The starting design is a 112-residue nanobody that lies across strands of an L,D-transpeptidase from a Clostridia bacterium, possibly a single domain of that enzyme. All structures here are computer models, and every binding outcome is a prediction drawn from them, with nothing measured.

Target sequence: MSRVVIQLSKAQLRIEKEDGTSLVFPVGVGRPDSPTRTGTFEIIGKETGVKRSAGTRTIYISMYGKICGIFGTAQARAVGRPTTRGCIAMLNKDIEVIYDMVDVGDMVEIIP

Starting nanobody: EVQLVESGGGLVQAGGSLRLSCVASGIIDSSDVMAWYRQPPGNERDWVATILESITFYADSVKGRFTVSRDNAKNTLYLQMNSLEPEDTATYYCWDFNRKIWGQGTLVTVSS

Predicted complex (target, then binder):
């Protein structure tokens, strides 16, 4: 349905709908010593009410048999820069938008 | 070539329980991501639950009532459904994310 592209060099997530509209959000990406892996990955799960954090949503992807995610954060300093151990951080207000635009089984492309 | 065959569906009264099975004809890797979906009459297929090894994810509508599990020695995926409601009426399918294959489906009807 929607096409999700995360560009690590820009610390940005772009989501394109079938109708041609697109949205762009800042994201936290992997630090240089723990980089986010590139490739095309499937969404395997979605959750609201994240267990141990201030995040409101999580979108889970399978990266070569390991689970990583796009997770919500309340920390504005966590996005737009390489702040994570490899998963993708989004502001809560932003992930709440894309959460309703993606389904389990959709693809996420991660590029340099 | 791996095939998936669901079983265990049937007619059950509201409040009841059922356990579904999905048997794979080939060996399932421990790294395989497996899921249950359901298709209510006249509707699209909806994601229900995902399992990777021992890690599980659930759609909000079934969380706390359904449990996904698997027995790798038997190449079998299970869905334990408790506290069934009429809204759970659907054809239930298993899905292998790695191989991109669907099972044939098993019908669950929950009567009031």

Numbering runs sequentially along each chain, without an antibody scheme. The target's Ile44 is met by the binder's Val33 in CDR1, Thr50 and Phe57 in CDR2, and Phe97 in CDR3, with Thr50 also hydrogen bonding to its backbone. Binder Leu52, Ile55 and Phe57 gather around target Ile67, while framework Trp47 covers target Gly45 and Val104. Binder Asp60 hydrogen bonds to target Thr48, and binder Lys63 and Lys100 form salt bridges with target Glu47 and Glu42, respectively. Each step edits the parent, meaning the best design so far.

Step 1 is F57I, at a CDR2 ring that rests against target Ile44, Tyr60 and Ile67. The modelled interaction gets stronger, and the edit is kept. Ile57 touches target Gly45 and Tyr60, and binder Lys63 gains a hydrogen bond to the backbone of target Thr48. A compact, branched side chain may fit better over the glycine, letting the nearby framework settle closer.

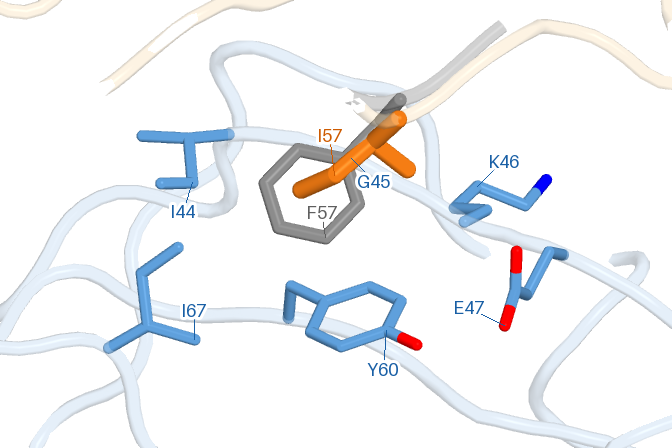
F57I in close-up, with the old side chain gray, the new one orange, and target residues including Ile44, Gly45, Tyr60 and Ile67 blue. These views use one predicted model apiece and draw its polar contacts as dashes; the text goes by what most predictions agree on, which may be fewer bonds.

Step 2 combines V33A, L52I, I55P and I57F. In the parent, Val33 touches target Ile44, Leu52 and Ile55 touch Ile67, and Ile57 meets Gly45 and Tyr60. The variant is strongly disfavored by the calculation, and no reliable binding arrangement emerges. Alanine offers less nonpolar surface and proline may distort CDR2, but neither can be singled out.

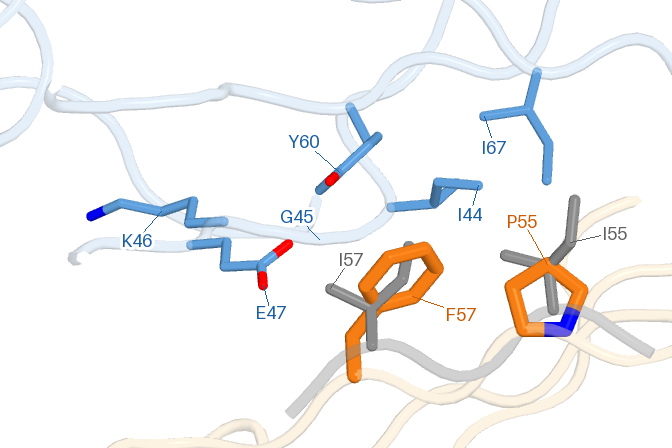
I57F and I55P beside target Ile44, Gly45, Tyr60 and Ile67.

Step 3 tries I28T, I57S, N98D and K100R. Ile28 and Asn98 have no lasting target contact, Ile57 lies on target Gly45 and Tyr60, and Lys100 pairs with Glu42. This is expected to be a much weaker binder, with an uncertain placement. Serine would leave a nonpolar patch poorly covered, which is one plausible cause.

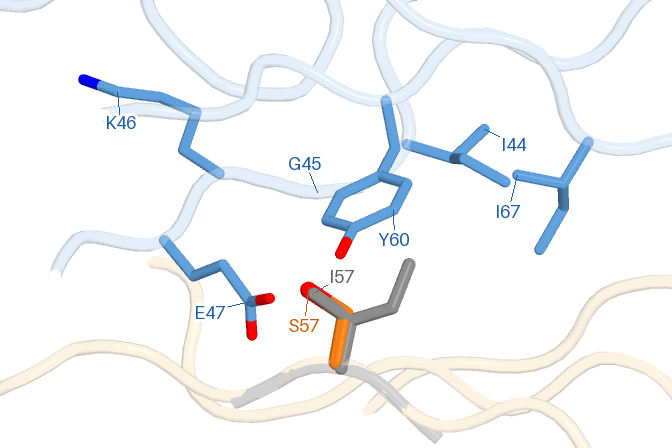
I57S, overlaid on the parent's pose, near target Gly45 and Tyr60.

Step 4 brings T50K, I55D, Y58W and F97N. Thr50 holds target Ile44, Ile55 touches Ile67, Tyr58 grazes Lys46 and Glu47, and Phe97 spans Glu42, Ile44 and Val104. The set is predicted to destabilize the complex severely, and the model cannot settle on a position. Charged and polar groups probably suit these largely nonpolar contacts badly.

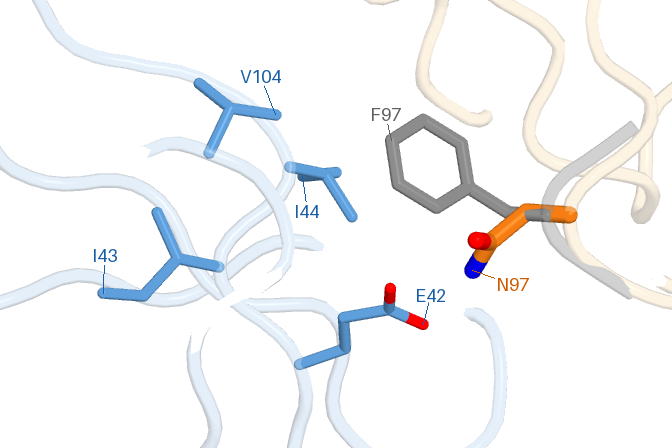
F97N, overlaid on the parent's pose, with target Glu42, Ile44 and Val104.

Step 5 pairs I55F, at a contact with target Ile67, with K100R, at the salt bridge to Glu42. The calculation favors the pair, and both edits carry forward. Phe55 reaches target Tyr60 as well as Ile67, and Arg100 keeps the bridge, though binder Lys63 loses its backbone hydrogen bond. The ring's wider coverage and arginine's broader charged group could each contribute.

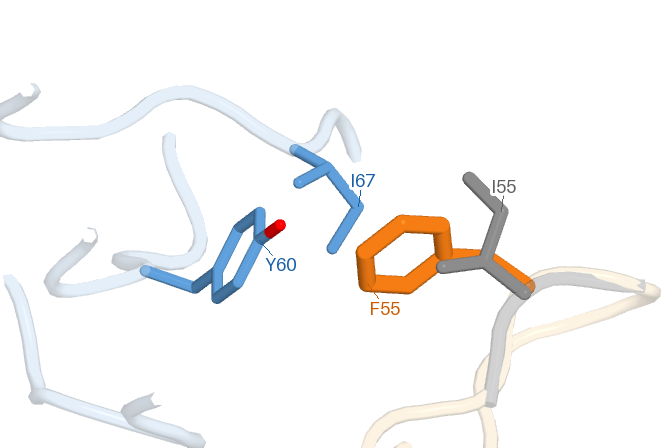
I55F next to target Tyr60 and Ile67.

Step 6 makes I57L, over target Gly45 and Tyr60, and Y58D, where the tyrosine only brushes Lys46. The result is far inferior by the score. Both new residues keep the same neighbors, so the contacts do not explain the drop. Leucine's different branching or the loss of the ring at 58 may matter.

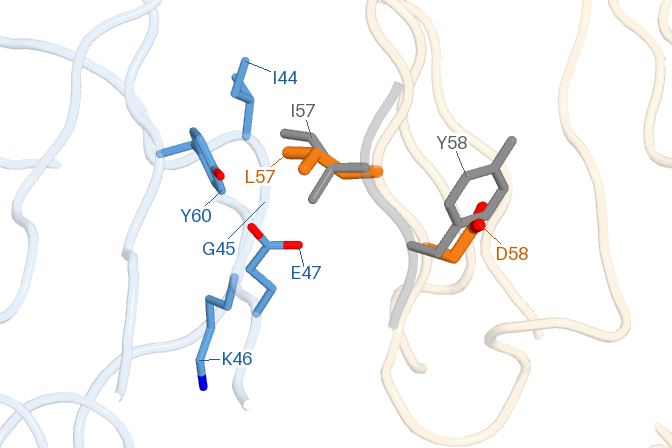
I57L and Y58D near target Gly45, Lys46 and Tyr60.

In step 7, F55I replaces the ring on target Tyr60 and Ile67, and R100E replaces the partner of Glu42. The modelled interaction gets much weaker, with no dependable pose. The variant differs from the step 1 design only by glutamate in place of lysine at 100, which makes repulsion from target Glu42 a likely cause.

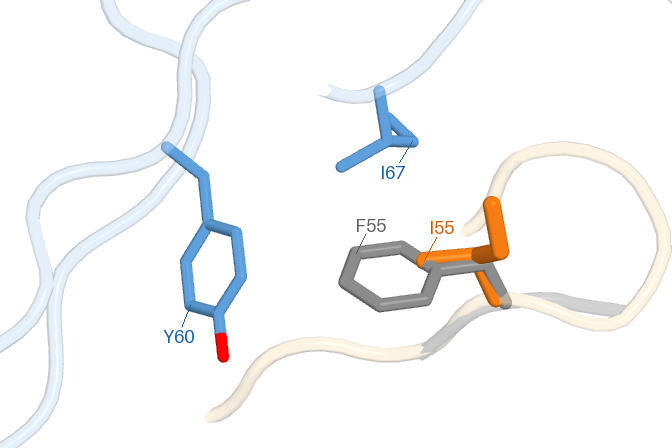
F55I, overlaid on the parent's pose, beside target Tyr60 and Ile67.

Step 8 applies S30D, F55I, I57F and R100K. Ser30 has no steady partner, Phe55 and Ile57 cover the patch around target Tyr60, and Arg100 bridges to Glu42. The calculation disfavors this heavily. Ile55 loses target Tyr60, Phe57 spreads over Ile44, Gly45, Tyr60 and Ile67, Lys100 keeps the bridge, and Asp30 stays free. This is the starting sequence plus S30D, so undoing the earlier gains probably explains much of the loss.

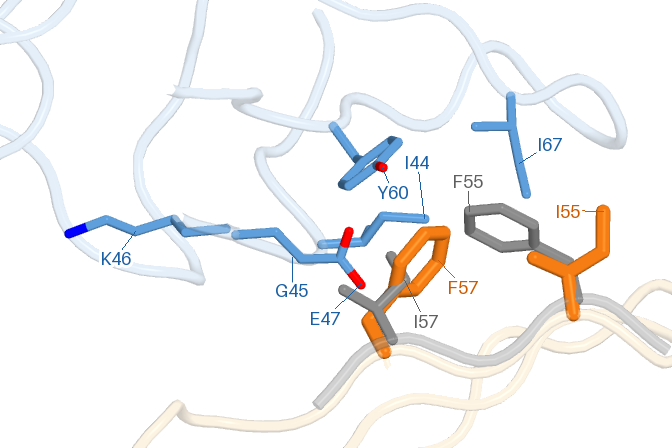
I57F and F55I against target Ile44, Gly45, Tyr60 and Ile67.

Step 9 consists of V33L, I57W, F97G and R100K. Val33 and Phe97 share target Ile44, Ile57 sits on Gly45 and Tyr60, and Arg100 pairs with Glu42. A far weaker binder is expected, and its position is unresolved. Tryptophan may crowd its site, while glycine removes the CDR3 ring's contact surface altogether.

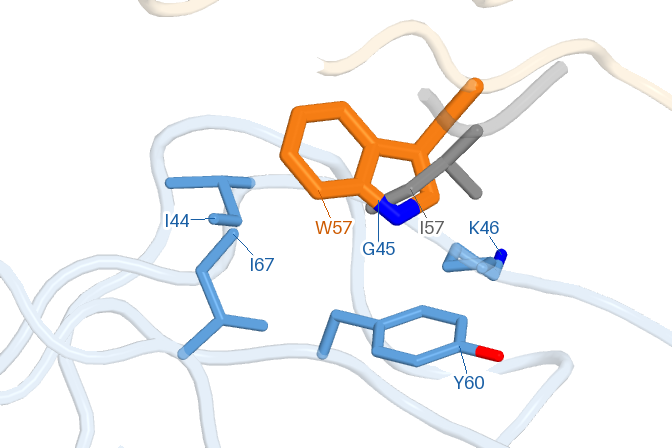
I57W among target Ile44, Gly45, Tyr60 and Ile67.

Step 10 is S54D alone, at a CDR2 serine with no persistent target contact. The prediction is essentially unchanged, and the parent stays. Asp54 finds no partner either, suggesting that a charge is tolerated here because it lies outside the interface.

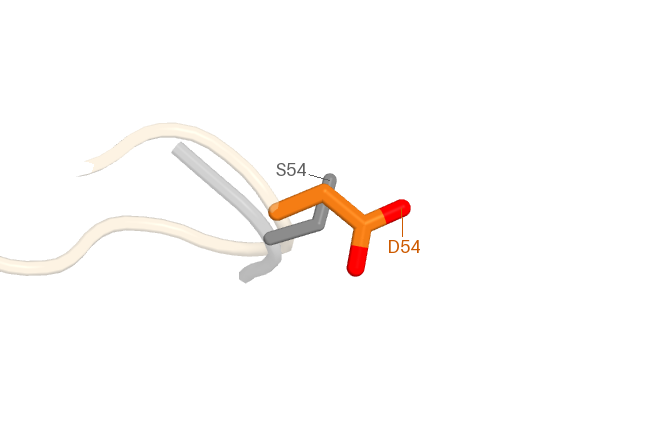
S54D, with no target residue near enough to draw.

Step 11 introduces L52Q, I57T, F97T and R100D. The old residues touch, in order, target Ile67, the Gly45 and Tyr60 patch, the surface around Ile44, and Glu42. The edits are predicted to destabilize the complex greatly, leaving no trustworthy pose. Reduced nonpolar coverage and an acid facing Glu42 are both plausible causes.

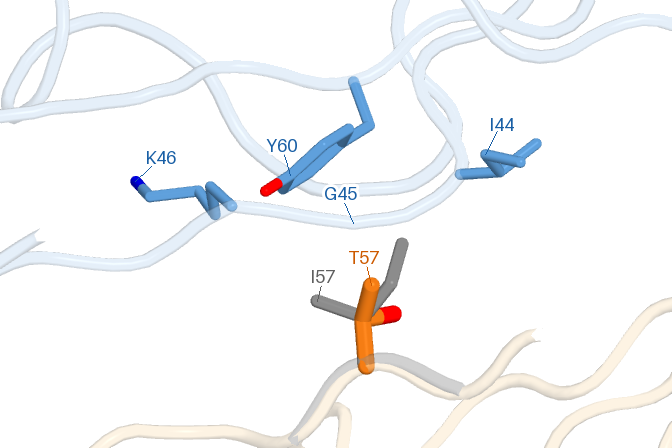
I57T, overlaid on the parent's pose, near target Gly45 and Tyr60.

Step 12 tests L52F, I57L, Y58F and F97V. Leu52 meets target Ile67, Ile57 meets Gly45 and Tyr60, Tyr58 skims Lys46, and Phe97 covers Glu42, Ile44 and Val104. By the score the variant is much inferior, and it cannot be placed with confidence. All the replacements are hydrophobic, so size and shape appear to matter too.

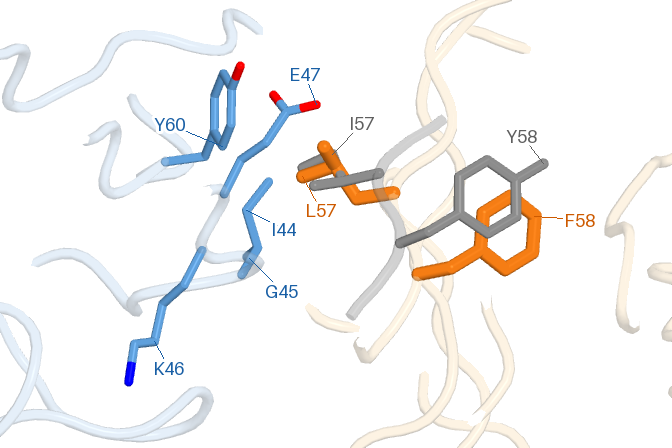
I57L and Y58F beside target Gly45, Lys46 and Tyr60.

Step 13 joins I57L, on target Gly45 and Tyr60, with R100V, at the bridge to Glu42. The modelled interaction weakens sharply. Leu57 keeps its neighbors, but Val100 has no steady contact, and binder Lys63 loses its bridge to target Glu47. The missing charge pairs offer an explanation, although leucine may share the blame.

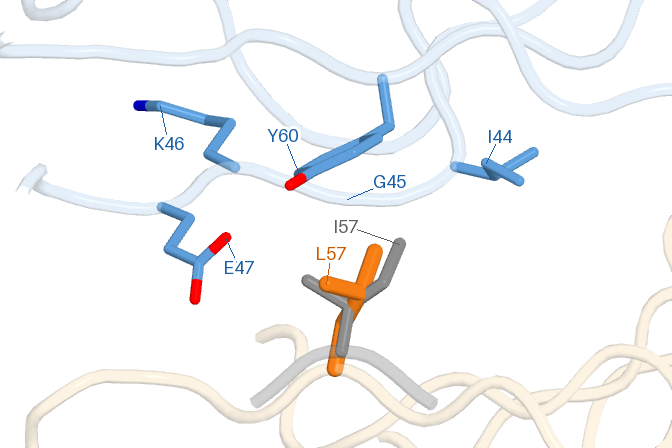
I57L with target Ile44, Gly45 and Tyr60.

Step 14 makes V33I and T50S, both at contacts with target Ile44, along with L52E on Ile67 and F55V on Tyr60 and Ile67. The combination is strongly disfavored by the calculation. Ile33 and Glu52 keep their partners, and binder Lys63 lies closer against target Glu47. Ser50 retains the backbone hydrogen bond but loses the nonpolar contact with Ile44, and Val55 no longer reaches Tyr60. Thinner packing, or an acid beside Ile67, could account for the loss.

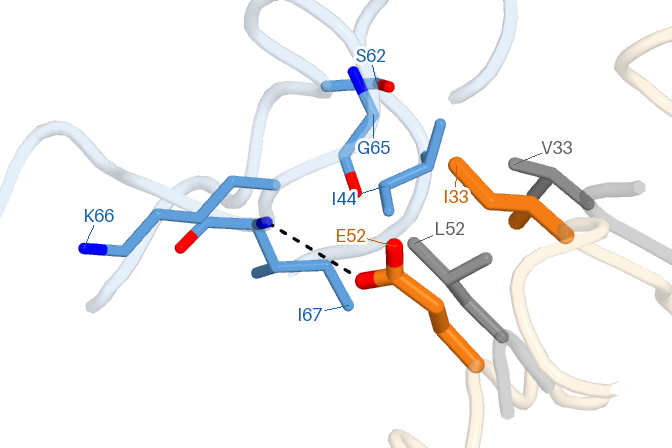
L52E and V33I near target Ile44, Gly65 and Ile67.

Step 15 isolates R100N, changing the CDR3 partner of target Glu42. The variant is expected to be a far weaker binder, and the model finds no convincing arrangement. Asparagine can hydrogen bond but is short and neutral, which suggests that this position needs reach and positive charge.

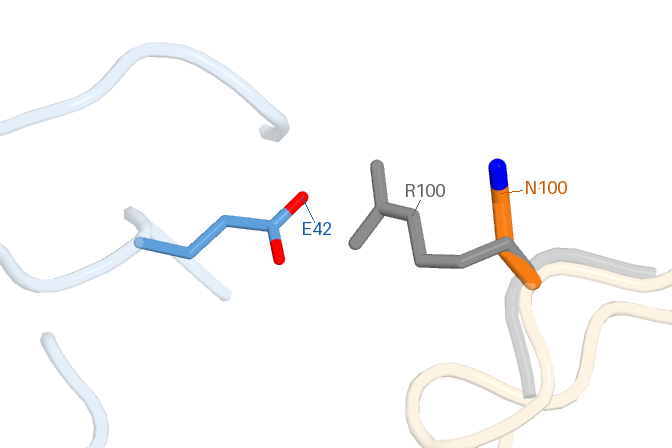
R100N, overlaid on the parent's pose, with target Glu42.

Step 16 is F97K, at the ring lying across target Glu42, Ile44 and Val104. It is predicted to destabilize the complex substantially. Lys97 still touches Glu42 and Ile44 and forms a salt bridge with Glu42, but it misses Val104, and binder Arg100 loses its own bridge. The edit seems merely to swap one charge pair for another while giving up the ring's coverage.

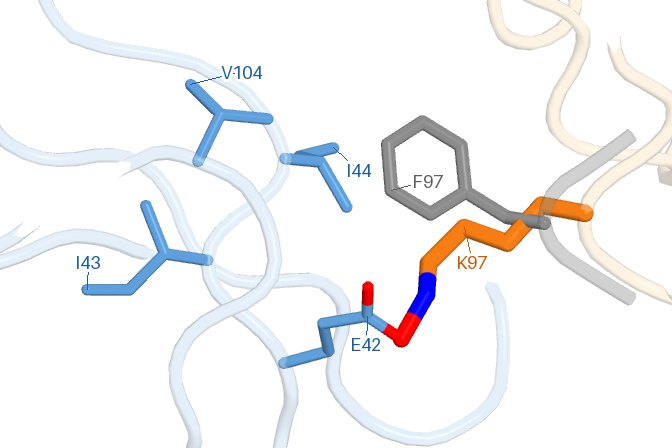
F97K beside target Glu42, Ile44 and Val104.

Step 17 combines V33I, L52K, S54D and F55M. Val33 touches target Ile44, Leu52 touches Ile67, Ser54 is free, and Phe55 covers Tyr60 and Ile67. The variant is superior by the score and becomes the parent. Each position keeps its partners, so the contacts leave the gain unexplained. Ile33 may fill its space better, lysine's long carbon chain can stand in for leucine, and flexible methionine may mold to the patch. S54D made little difference alone, and none of the others is isolated.

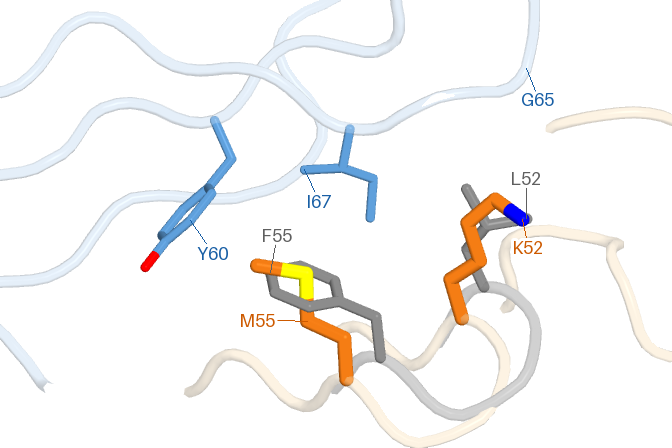
F55M and L52K near target Tyr60, Gly65 and Ile67.

Step 18 makes R100Y, at the salt bridge with target Glu42. The modelled interaction becomes much weaker, and the binder's placement is uncertain. Tyrosine has length and a hydrogen bond donor, so its lack of positive charge is the likely problem.

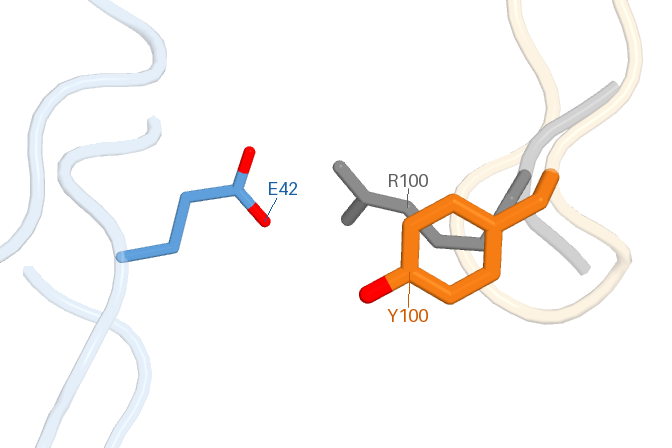
R100Y, overlaid on the parent's pose, with target Glu42.

Step 19 is Y58E, at a tyrosine in only glancing contact with target Lys46. The calculation strongly disfavors it. The binder adopts a different pose, in which Glu58 has no stable partner. The tyrosine may support CDR2's shape, or an acid may sit poorly near target Glu47, but the contacts do not decide this.

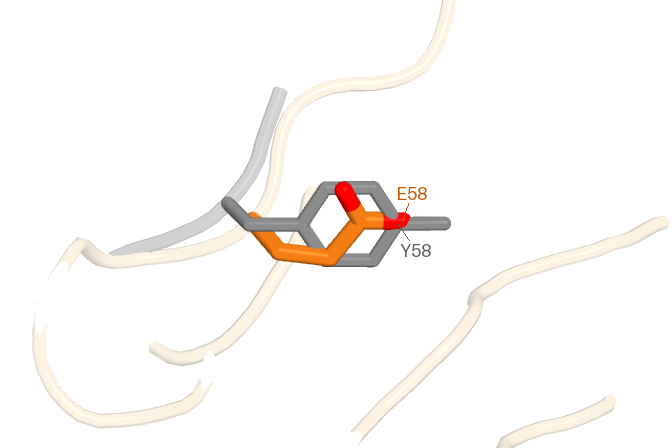
Y58E, with the old binder overlaid on the new pose and no target residue close enough to draw.

The best design overall comes from step 17. It carries V33I, L52K, S54D, I55M, F57I and K100R relative to the start, and is expected to be a much stronger binder. In its confidently modelled interface, binder Asp60 hydrogen bonds to target Thr48 and Tyr99, and binder Lys63 engages both Glu47 and the Thr48 backbone.

Final nanobody: EVQLVESGGGLVQAGGSLRLSCVASGIIDSSDIMAWYRQPPGNERDWVATIKEDMTIYADSVKGRFTVSRDNAKNTLYLQMNSLEPEDTATYYCWDFNRRIWGQGTLVTVSS

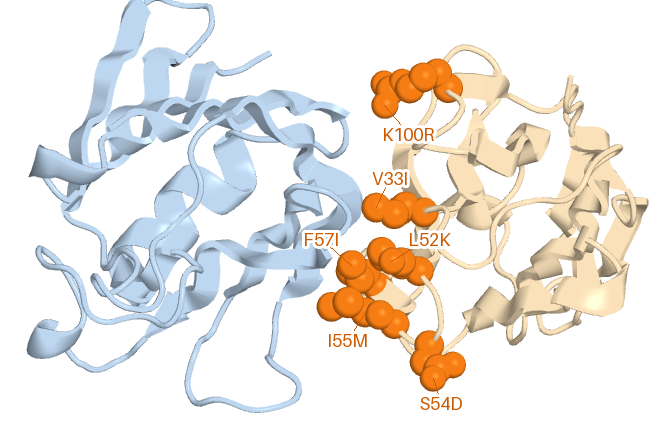
The whole final complex, with the target pale blue, the binder pale orange, and side chains that differ from the start as orange spheres.

The predictions favor a binder that encloses target Ile44 with well-fitted side chains: isoleucine or valine at 33, phenylalanine at 97, and threonine at 50, which also bonds to the backbone. Over target Gly45, Tyr60 and Ile67, they favor isoleucine at 57, methionine or phenylalanine at 55, and a side chain with a sizable carbon portion, lysine or leucine, at 52. Target Glu42 calls for a long, positive residue at binder position 100, with arginine in the best design. Framework Trp47, Asp60 and Lys63 also carry the interface, though they are never varied, and position 54 tolerates an acid. The calculations argue against neutral or acidic residues at 100, giving up the ring at 97, and acids in place of Tyr58. Shrinking the side chains that cover the nonpolar patches also looks unwise, though that evidence comes mostly from combined edits.